Client: A lone tryptophan sits on a loop at the edge of this site on my target, a Tox-REase-5 domain-containing protein.

The target sequence is: MKEYRRGMSLLALDYQSAITGLEWREEEGNKKSRIMPEWEYFQGPGNPPVTFDGWLPKLCLFLEAKARYDFLFKKGTGKPELNKWAESSEKSLIDQARRQNKVCDSNQPAKCCWVWMTPKGYRYFQNELMDNFPHLLCIYVPLLD

My starting minibinder, of 77 residues, is: MSKEERRERRKRYLAAIAKSLINLLKSVSSSSSSVSSKTKKVAKTAKTAIENGADITEDTVQSLLAALIVLPEELRR

How do they meet?

Consultant: The structures are predictions, and every change in binding is a computational model's judgment of them, not a measurement. The binder's first helix runs from that tryptophan, target Trp24, past a target helix bearing Ala18 and Ile19, to the target's tail, Val141 to Asp145. Its third helix covers target Leu56, Leu59 and Leu61. Each trial mutates the best binder so far, the parent sequence, and is compared with it.

Client: What does p.Leu24Gln + p.Gln62Leu + p.Ala66Ser do?

Consultant: It is predicted to be tolerated, without gain, so the parent sequence stays. In the first helix, Gln24 hydrogen-bonds to target Tyr122 and the Cys138 backbone, where leucine only grazed Tyr140. In the third, position 62 moves from target Leu56 to Leu59, which Ser66 hardly reaches. The binder shifts, and gains and losses may cancel.

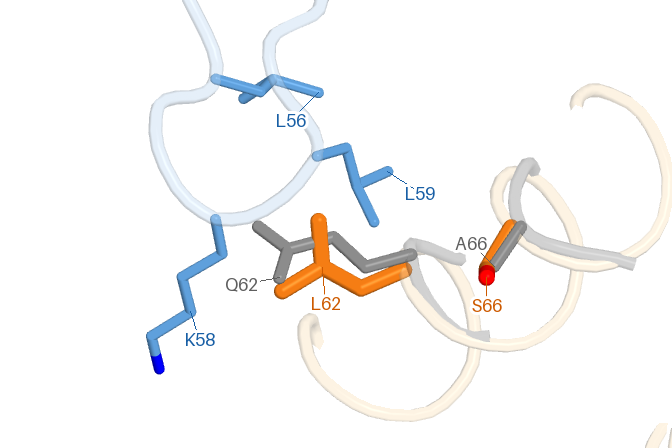
Mutations p.Gln62Leu + p.Ala66Ser near target Leu56, Lys58 and Leu59, with the old binder overlaid on the new pose, old side chains gray, new ones orange and target residues blue. Throughout, dashed lines are the polar contacts of just the one model drawn; the description keeps to bonds found in a majority of the models.

Client: And p.Lys44Arg + p.Glu73Leu?

Consultant: This pair is predicted to be tolerated but is not kept. Position 44, in the second helix, makes no lasting contact either way. Loop position 73 lets go of target Met130, apparently at little cost.

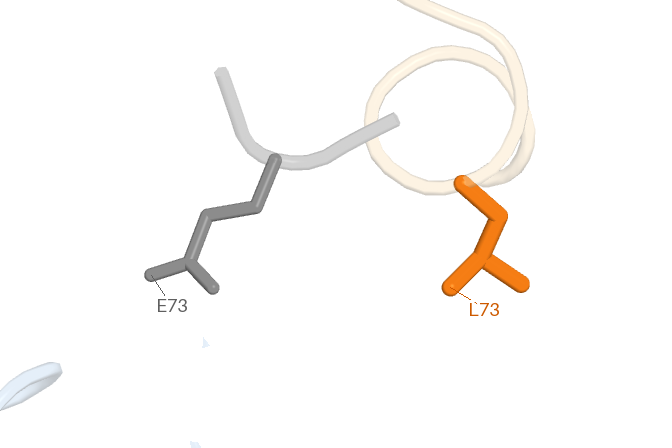
Mutation p.Glu73Leu, old binder overlaid on the new pose, with no target residue close enough to draw.

Client: What about p.Glu73Gln alone?

Consultant: The prediction is neutral, leaving the parent sequence unchanged. Glutamine rests against target Met130 as glutamate does, so the charge seems unimportant.

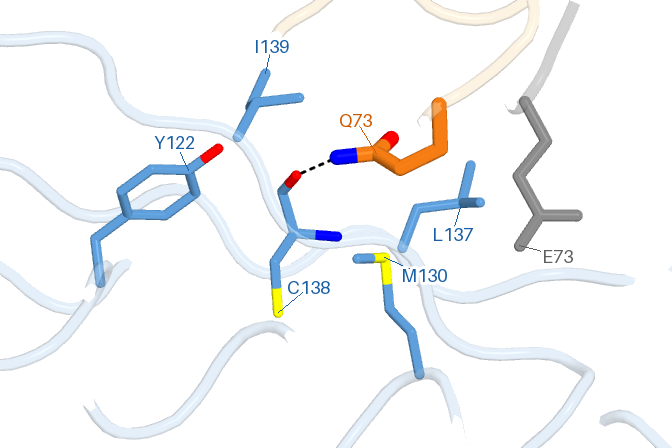
Mutation p.Glu73Gln with target Tyr122, Met130 and Leu137.

Client: How does p.Arg6Phe + p.Ala16Leu + p.Arg77Tyr fare?

Consultant: It is predicted to be tolerated, and nothing carries forward. In the first helix, Phe6 retains target Trp24, and Leu16 retains target Leu143 and Leu144. The binder's last residue loses target Met130 and a salt bridge to Asp131, suggesting both are dispensable.

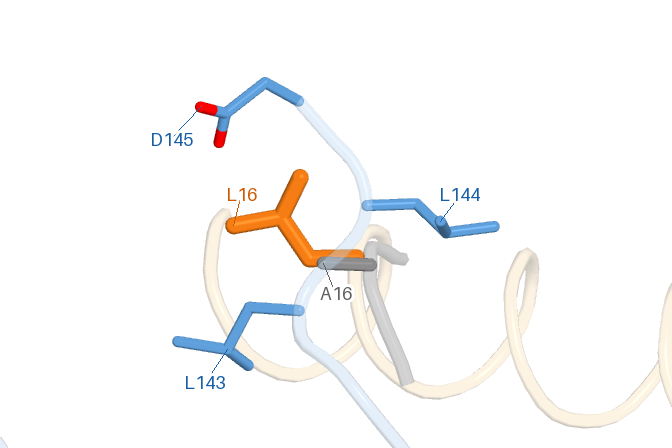
Mutation p.Ala16Leu beside target Leu143, Leu144 and Asp145.

Client: And p.Ala16Leu + p.Leu21Met + p.Gln62Phe?

Consultant: That set is predicted to be damaging and is dropped. Binder Leu21 and Gln62 ordinarily meet target Val141 and Leu56, respectively, but the variant cannot be placed reliably, so contacts offer no explanation. Since Leu16 is tolerated in the previous trial, suspicion falls on the other two mutations.

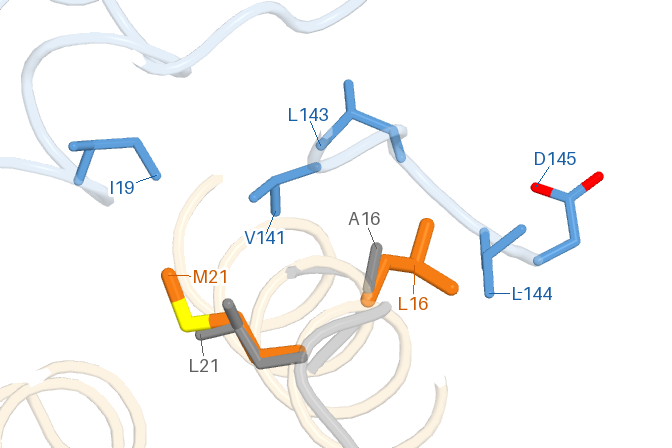
Mutations p.Ala16Leu + p.Leu21Met, overlaid on the earlier pose, near target Ile19, Val141 and Leu143.

Client: What happens with p.Arg10Glu + p.Lys19Glu + p.Val61Gln?

Consultant: They are predicted to be tolerated, but are not adopted. In the first helix, position 10 trades hydrogen bonds to target Ser17 for contact with Gly21, and position 19 releases the target's tail. Binder Gln61 only brushes the target. The pose differs, so this says little about those charges in the original arrangement.

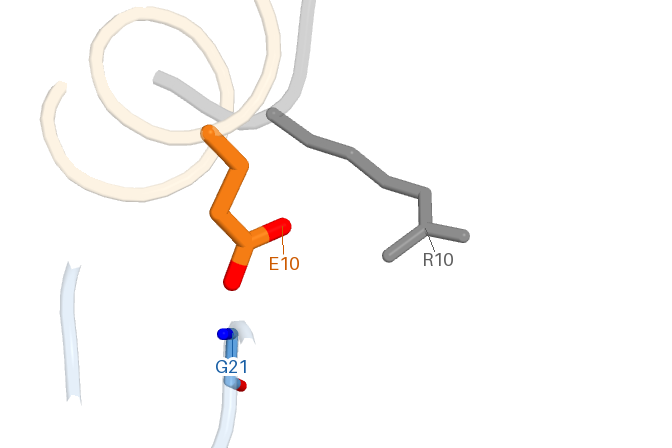
Mutation p.Arg10Glu near target Gly21, old binder overlaid on the new pose.

Client: What of p.Ala15Ser + p.Ala16Gln + p.Asn23Arg?

Consultant: This first-helix trio is predicted to be advantageous and becomes the parent sequence. Gln16 stays against target Leu143 and adds a hydrogen bond to Asp145, which alanine's side chain cannot make. Binder Ser15 and Arg23 have no stable contacts here. The new bond is a plausible cause, though no mutation is isolated.

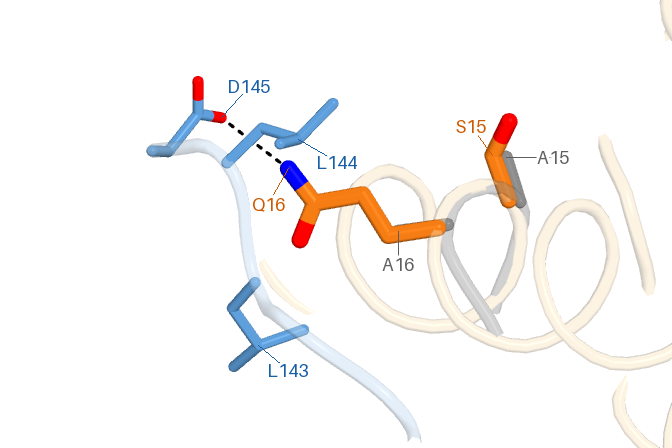
Mutations p.Ala15Ser + p.Ala16Gln near target Leu143 to Asp145, old binder overlaid on the new pose.

Client: And p.Ile17Val?

Consultant: Valine is predicted to be advantageous and is kept. In the parent sequence, this first-helix isoleucine contacts only target Ile19, whereas valine also meets Tyr15 and Ala18. Being one carbon smaller may let it settle more closely against the target helix.

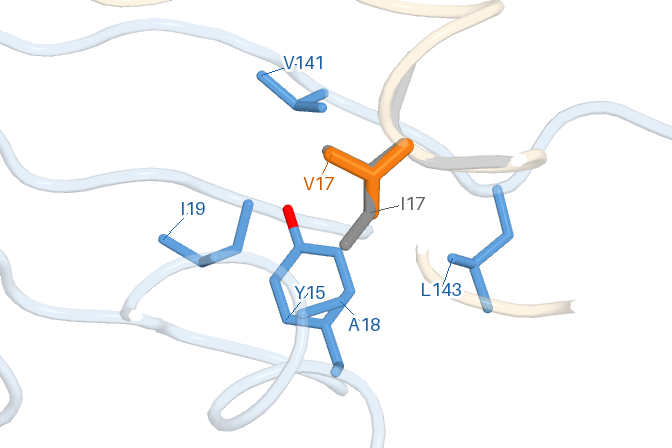
Mutation p.Ile17Val among target Tyr15, Ala18 and Ile19, old binder overlaid on the new pose.

Client: What does p.Arg10Phe do?

Consultant: It is predicted to be severely damaging here and is rejected. Arginine hydrogen-bonds to target Ser17 and forms a salt bridge with Glu23. Phenylalanine's side chain can do neither, which may be why no dependable pose emerges in this background.

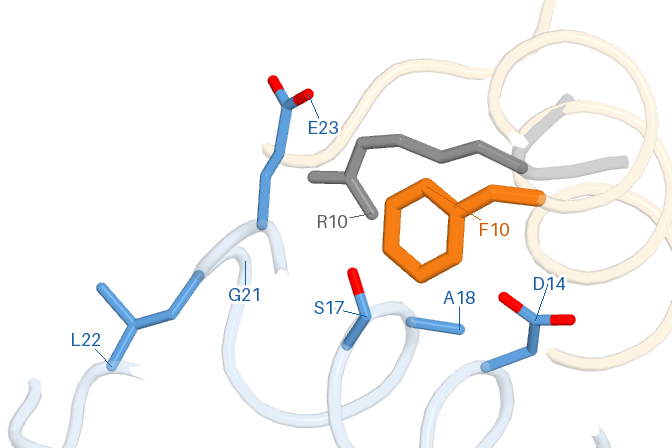
Mutation p.Arg10Phe, overlaid on the earlier pose, near target Ser17, Gly21 and Glu23.

Client: How about p.Gln16Met + p.Thr57Ser?

Consultant: Together they are predicted to be tolerated, and the parent sequence stands. Met16 loses the hydrogen bond to target Asp145 but lies against that residue and preserves the backbone bond to Leu144, so packing may compensate. Binder loop position 57 has no persistent contact either way.

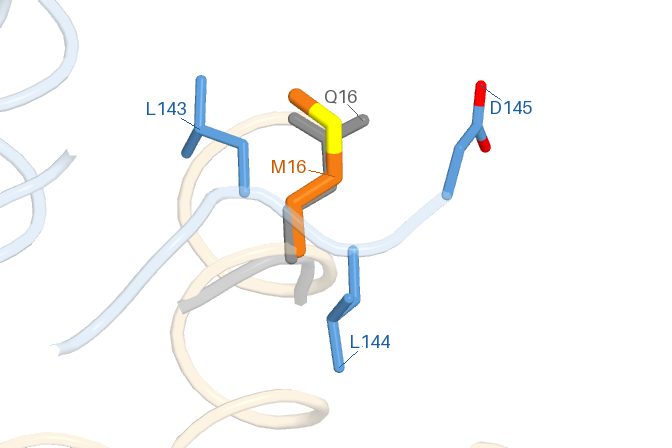
Mutation p.Gln16Met beside target Leu143, Leu144 and Asp145.

Client: And p.Arg10Phe + p.Gln16Met + p.Arg23Lys?

Consultant: The combination is predicted to be strongly damaging and is discarded. Binder Gln16 and Arg23 both touch target Leu144 beforehand, but the variant has no trustworthy placement. Replacing Arg10 could suffice to explain this, given its effect alone on the same parent sequence.

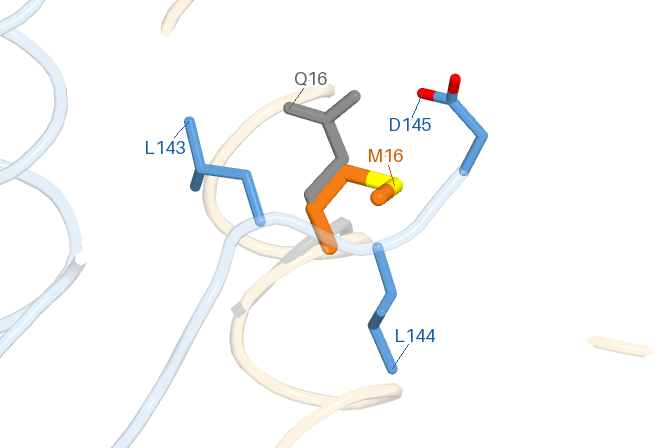
Mutation p.Gln16Met, overlaid on the earlier pose, near target Leu143 to Asp145.

Client: What comes of p.Arg10Tyr + p.Ile69Trp?

Consultant: These are also predicted to be severely damaging, and neither is kept. Ile69, in the third helix, nestles against target Leu61, Cys113 and Leu137. Tryptophan might crowd that patch, while tyrosine forfeits arginine's salt bridge. With two mutations and no credible pose, the blame cannot be divided.

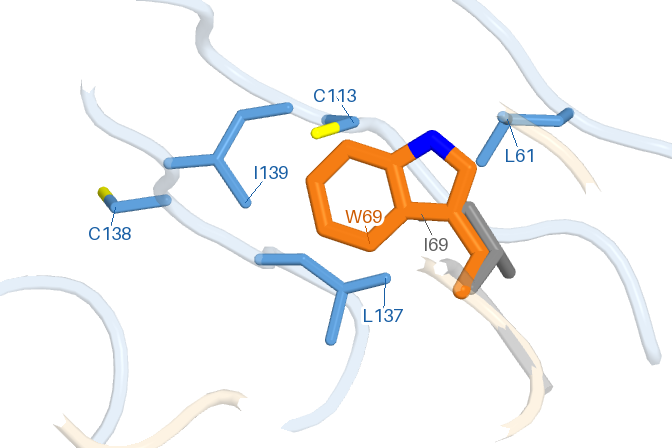
Mutation p.Ile69Trp, overlaid on the earlier pose, near target Leu61, Cys113 and Leu137.

Client: And p.Arg76Met?

Consultant: Methionine is predicted to be tolerated, without displacing the parent sequence. This loop position swaps target Leu137 for Ile139, one hydrophobic neighbor for another.

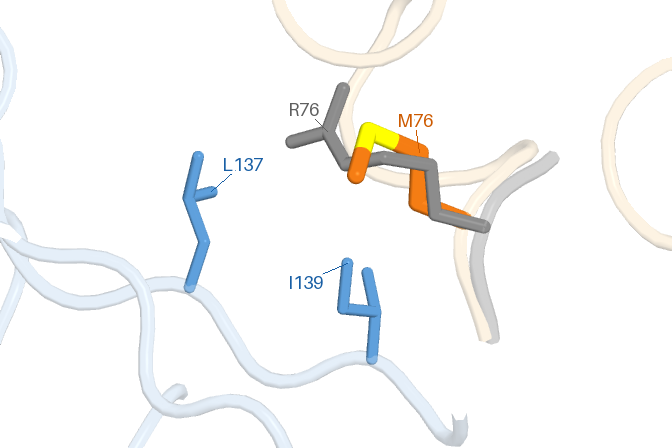
Mutation p.Arg76Met with target Leu137 and Ile139.

Client: How does p.Leu14Phe + p.Gln16Met + p.Lys19Ile turn out?

Consultant: It is predicted to be highly damaging and is set aside. Phe14, in the first helix, keeps target Ala18 and adds Gly21. However, binder positions 16 and 19 both lose target Asp145, and the backbone bond to Leu144 disappears. A looser hold on the tail is a likely contributor.

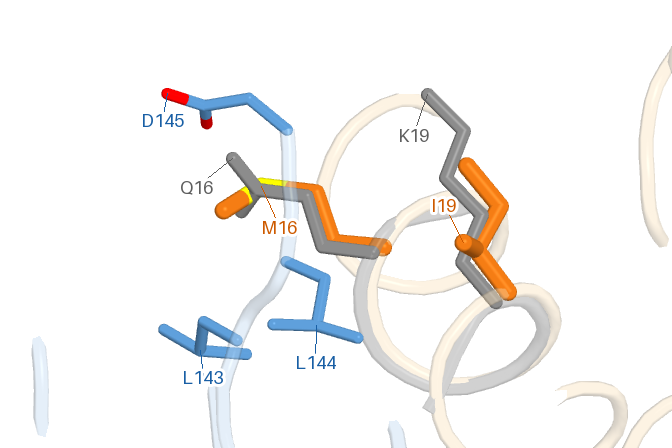
Mutations p.Gln16Met + p.Lys19Ile beside target Leu143, Leu144 and Asp145.

Client: What about p.Lys19Tyr by itself?

Consultant: It is predicted to be damaging, so lysine stays. Tyrosine keeps target Leu144 but loses Asp145, including the hydrogen bond to its backbone, and binder Gln16 loses its backbone bond to Leu144. In this pose, a flexible, positive side chain probably suits the target's acidic end; the tolerated Glu19 comes with a different pose.

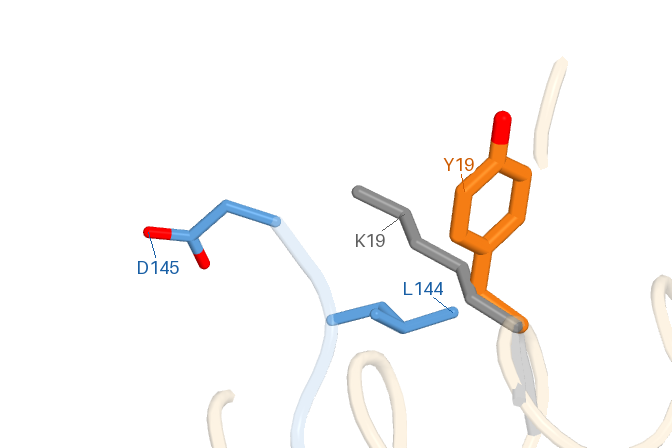
Mutation p.Lys19Tyr beside target Leu144 and Asp145.

Client: And p.Ala54Glu + p.Glu58Ala + p.Ala66Ser?

Consultant: This set is predicted to be advantageous, and all three carry forward. Ala58 removes a third-helix negative charge near target Glu23, plausibly easing repulsion, though its share is not isolated. Binder Glu54, in a loop, has no lasting contact, and Ser66 meets target Leu59 as alanine does. Elsewhere, binder Met1, Leu65 and Ile69 gain target Trp24, Ile19 and Leu59, respectively.

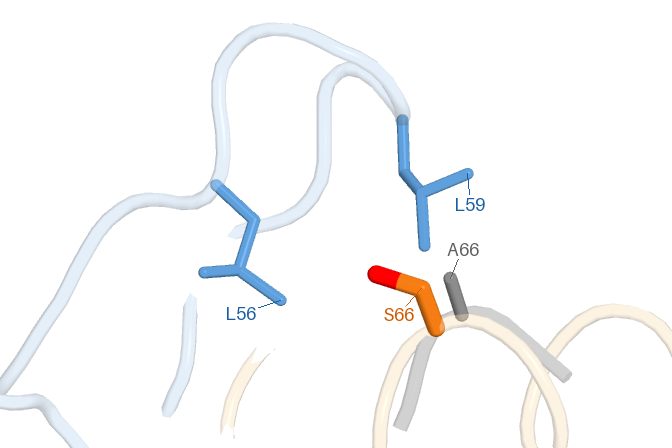
Mutation p.Ala66Ser with target Leu56 and Leu59.

Client: What does p.Arg10Phe + p.Leu24Gln do?

Consultant: The pair is predicted to be advantageous and is adopted. Phe10 gives up arginine's hydrogen bonds and salt bridge but lies across target Ser17, Gly21 and Glu23. Gln24 hydrogen-bonds to the backbone of target Tyr140, which leucine only skims. The contacts do not settle why Phe10 now fits. Perhaps Gln24 compensates, or arginine matters less once binder Glu58 no longer sits near target Glu23.

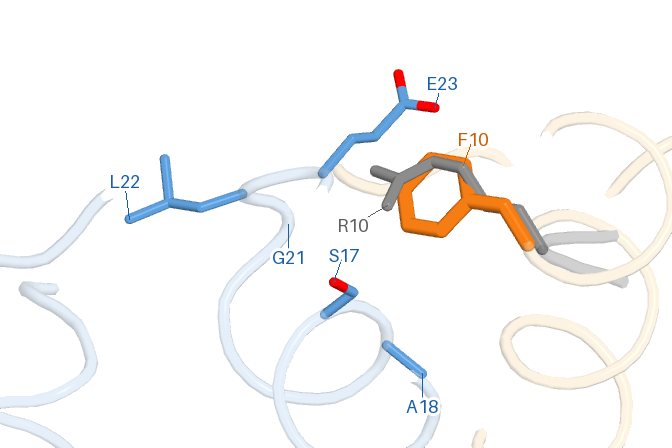
Mutation p.Arg10Phe with target Ser17, Gly21 and Glu23.

Client: Which design is best overall?

Consultant: That last one, predicted to be far better than the start, with a confidently modelled interface. It carries p.Arg10Phe + p.Ala15Ser + p.Ala16Gln + p.Ile17Val + p.Asn23Arg + p.Leu24Gln + p.Ala54Glu + p.Glu58Ala + p.Ala66Ser.

Its sequence is: MSKEERRERFKRYLSQVAKSLIRQLKSVSSSSSSVSSKTKKVAKTAKTAIENGEDITADTVQSLLSALIVLPEELRR

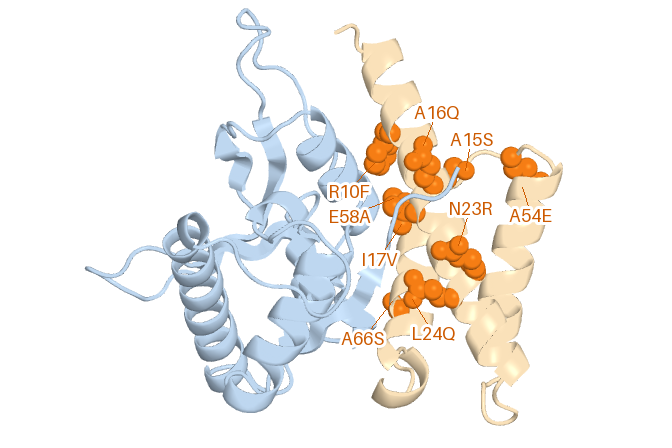
The final complex, with the target pale blue, the binder pale orange and side chains that differ from the start as orange spheres.

Client: So what does this target want from a binder?

Consultant: The predictions favor a first helix that presents Tyr13, Leu14 and a compact Val17 to the target helix, then follows the target's tail with polar side chains: Gln16, Lys19, Ser20 and Gln24. Methionine also serves at 16. On the binder's third helix, they favor aliphatic Leu65 and Ile69 against the hydrophobic surface and a small, uncharged residue at 58. Several of these preferences rest on contacts or grouped mutations alone.

Binder position 10 depends on context, with phenylalanine favored only alongside Gln24 and the set containing Ala58. The predictions discourage an aromatic there otherwise, and isoleucine or tyrosine at 19, which lose hold of target Asp145. Bulky aromatics at binder positions 14, 62 and 69 also deserve caution, though each appears only in company with other mutations.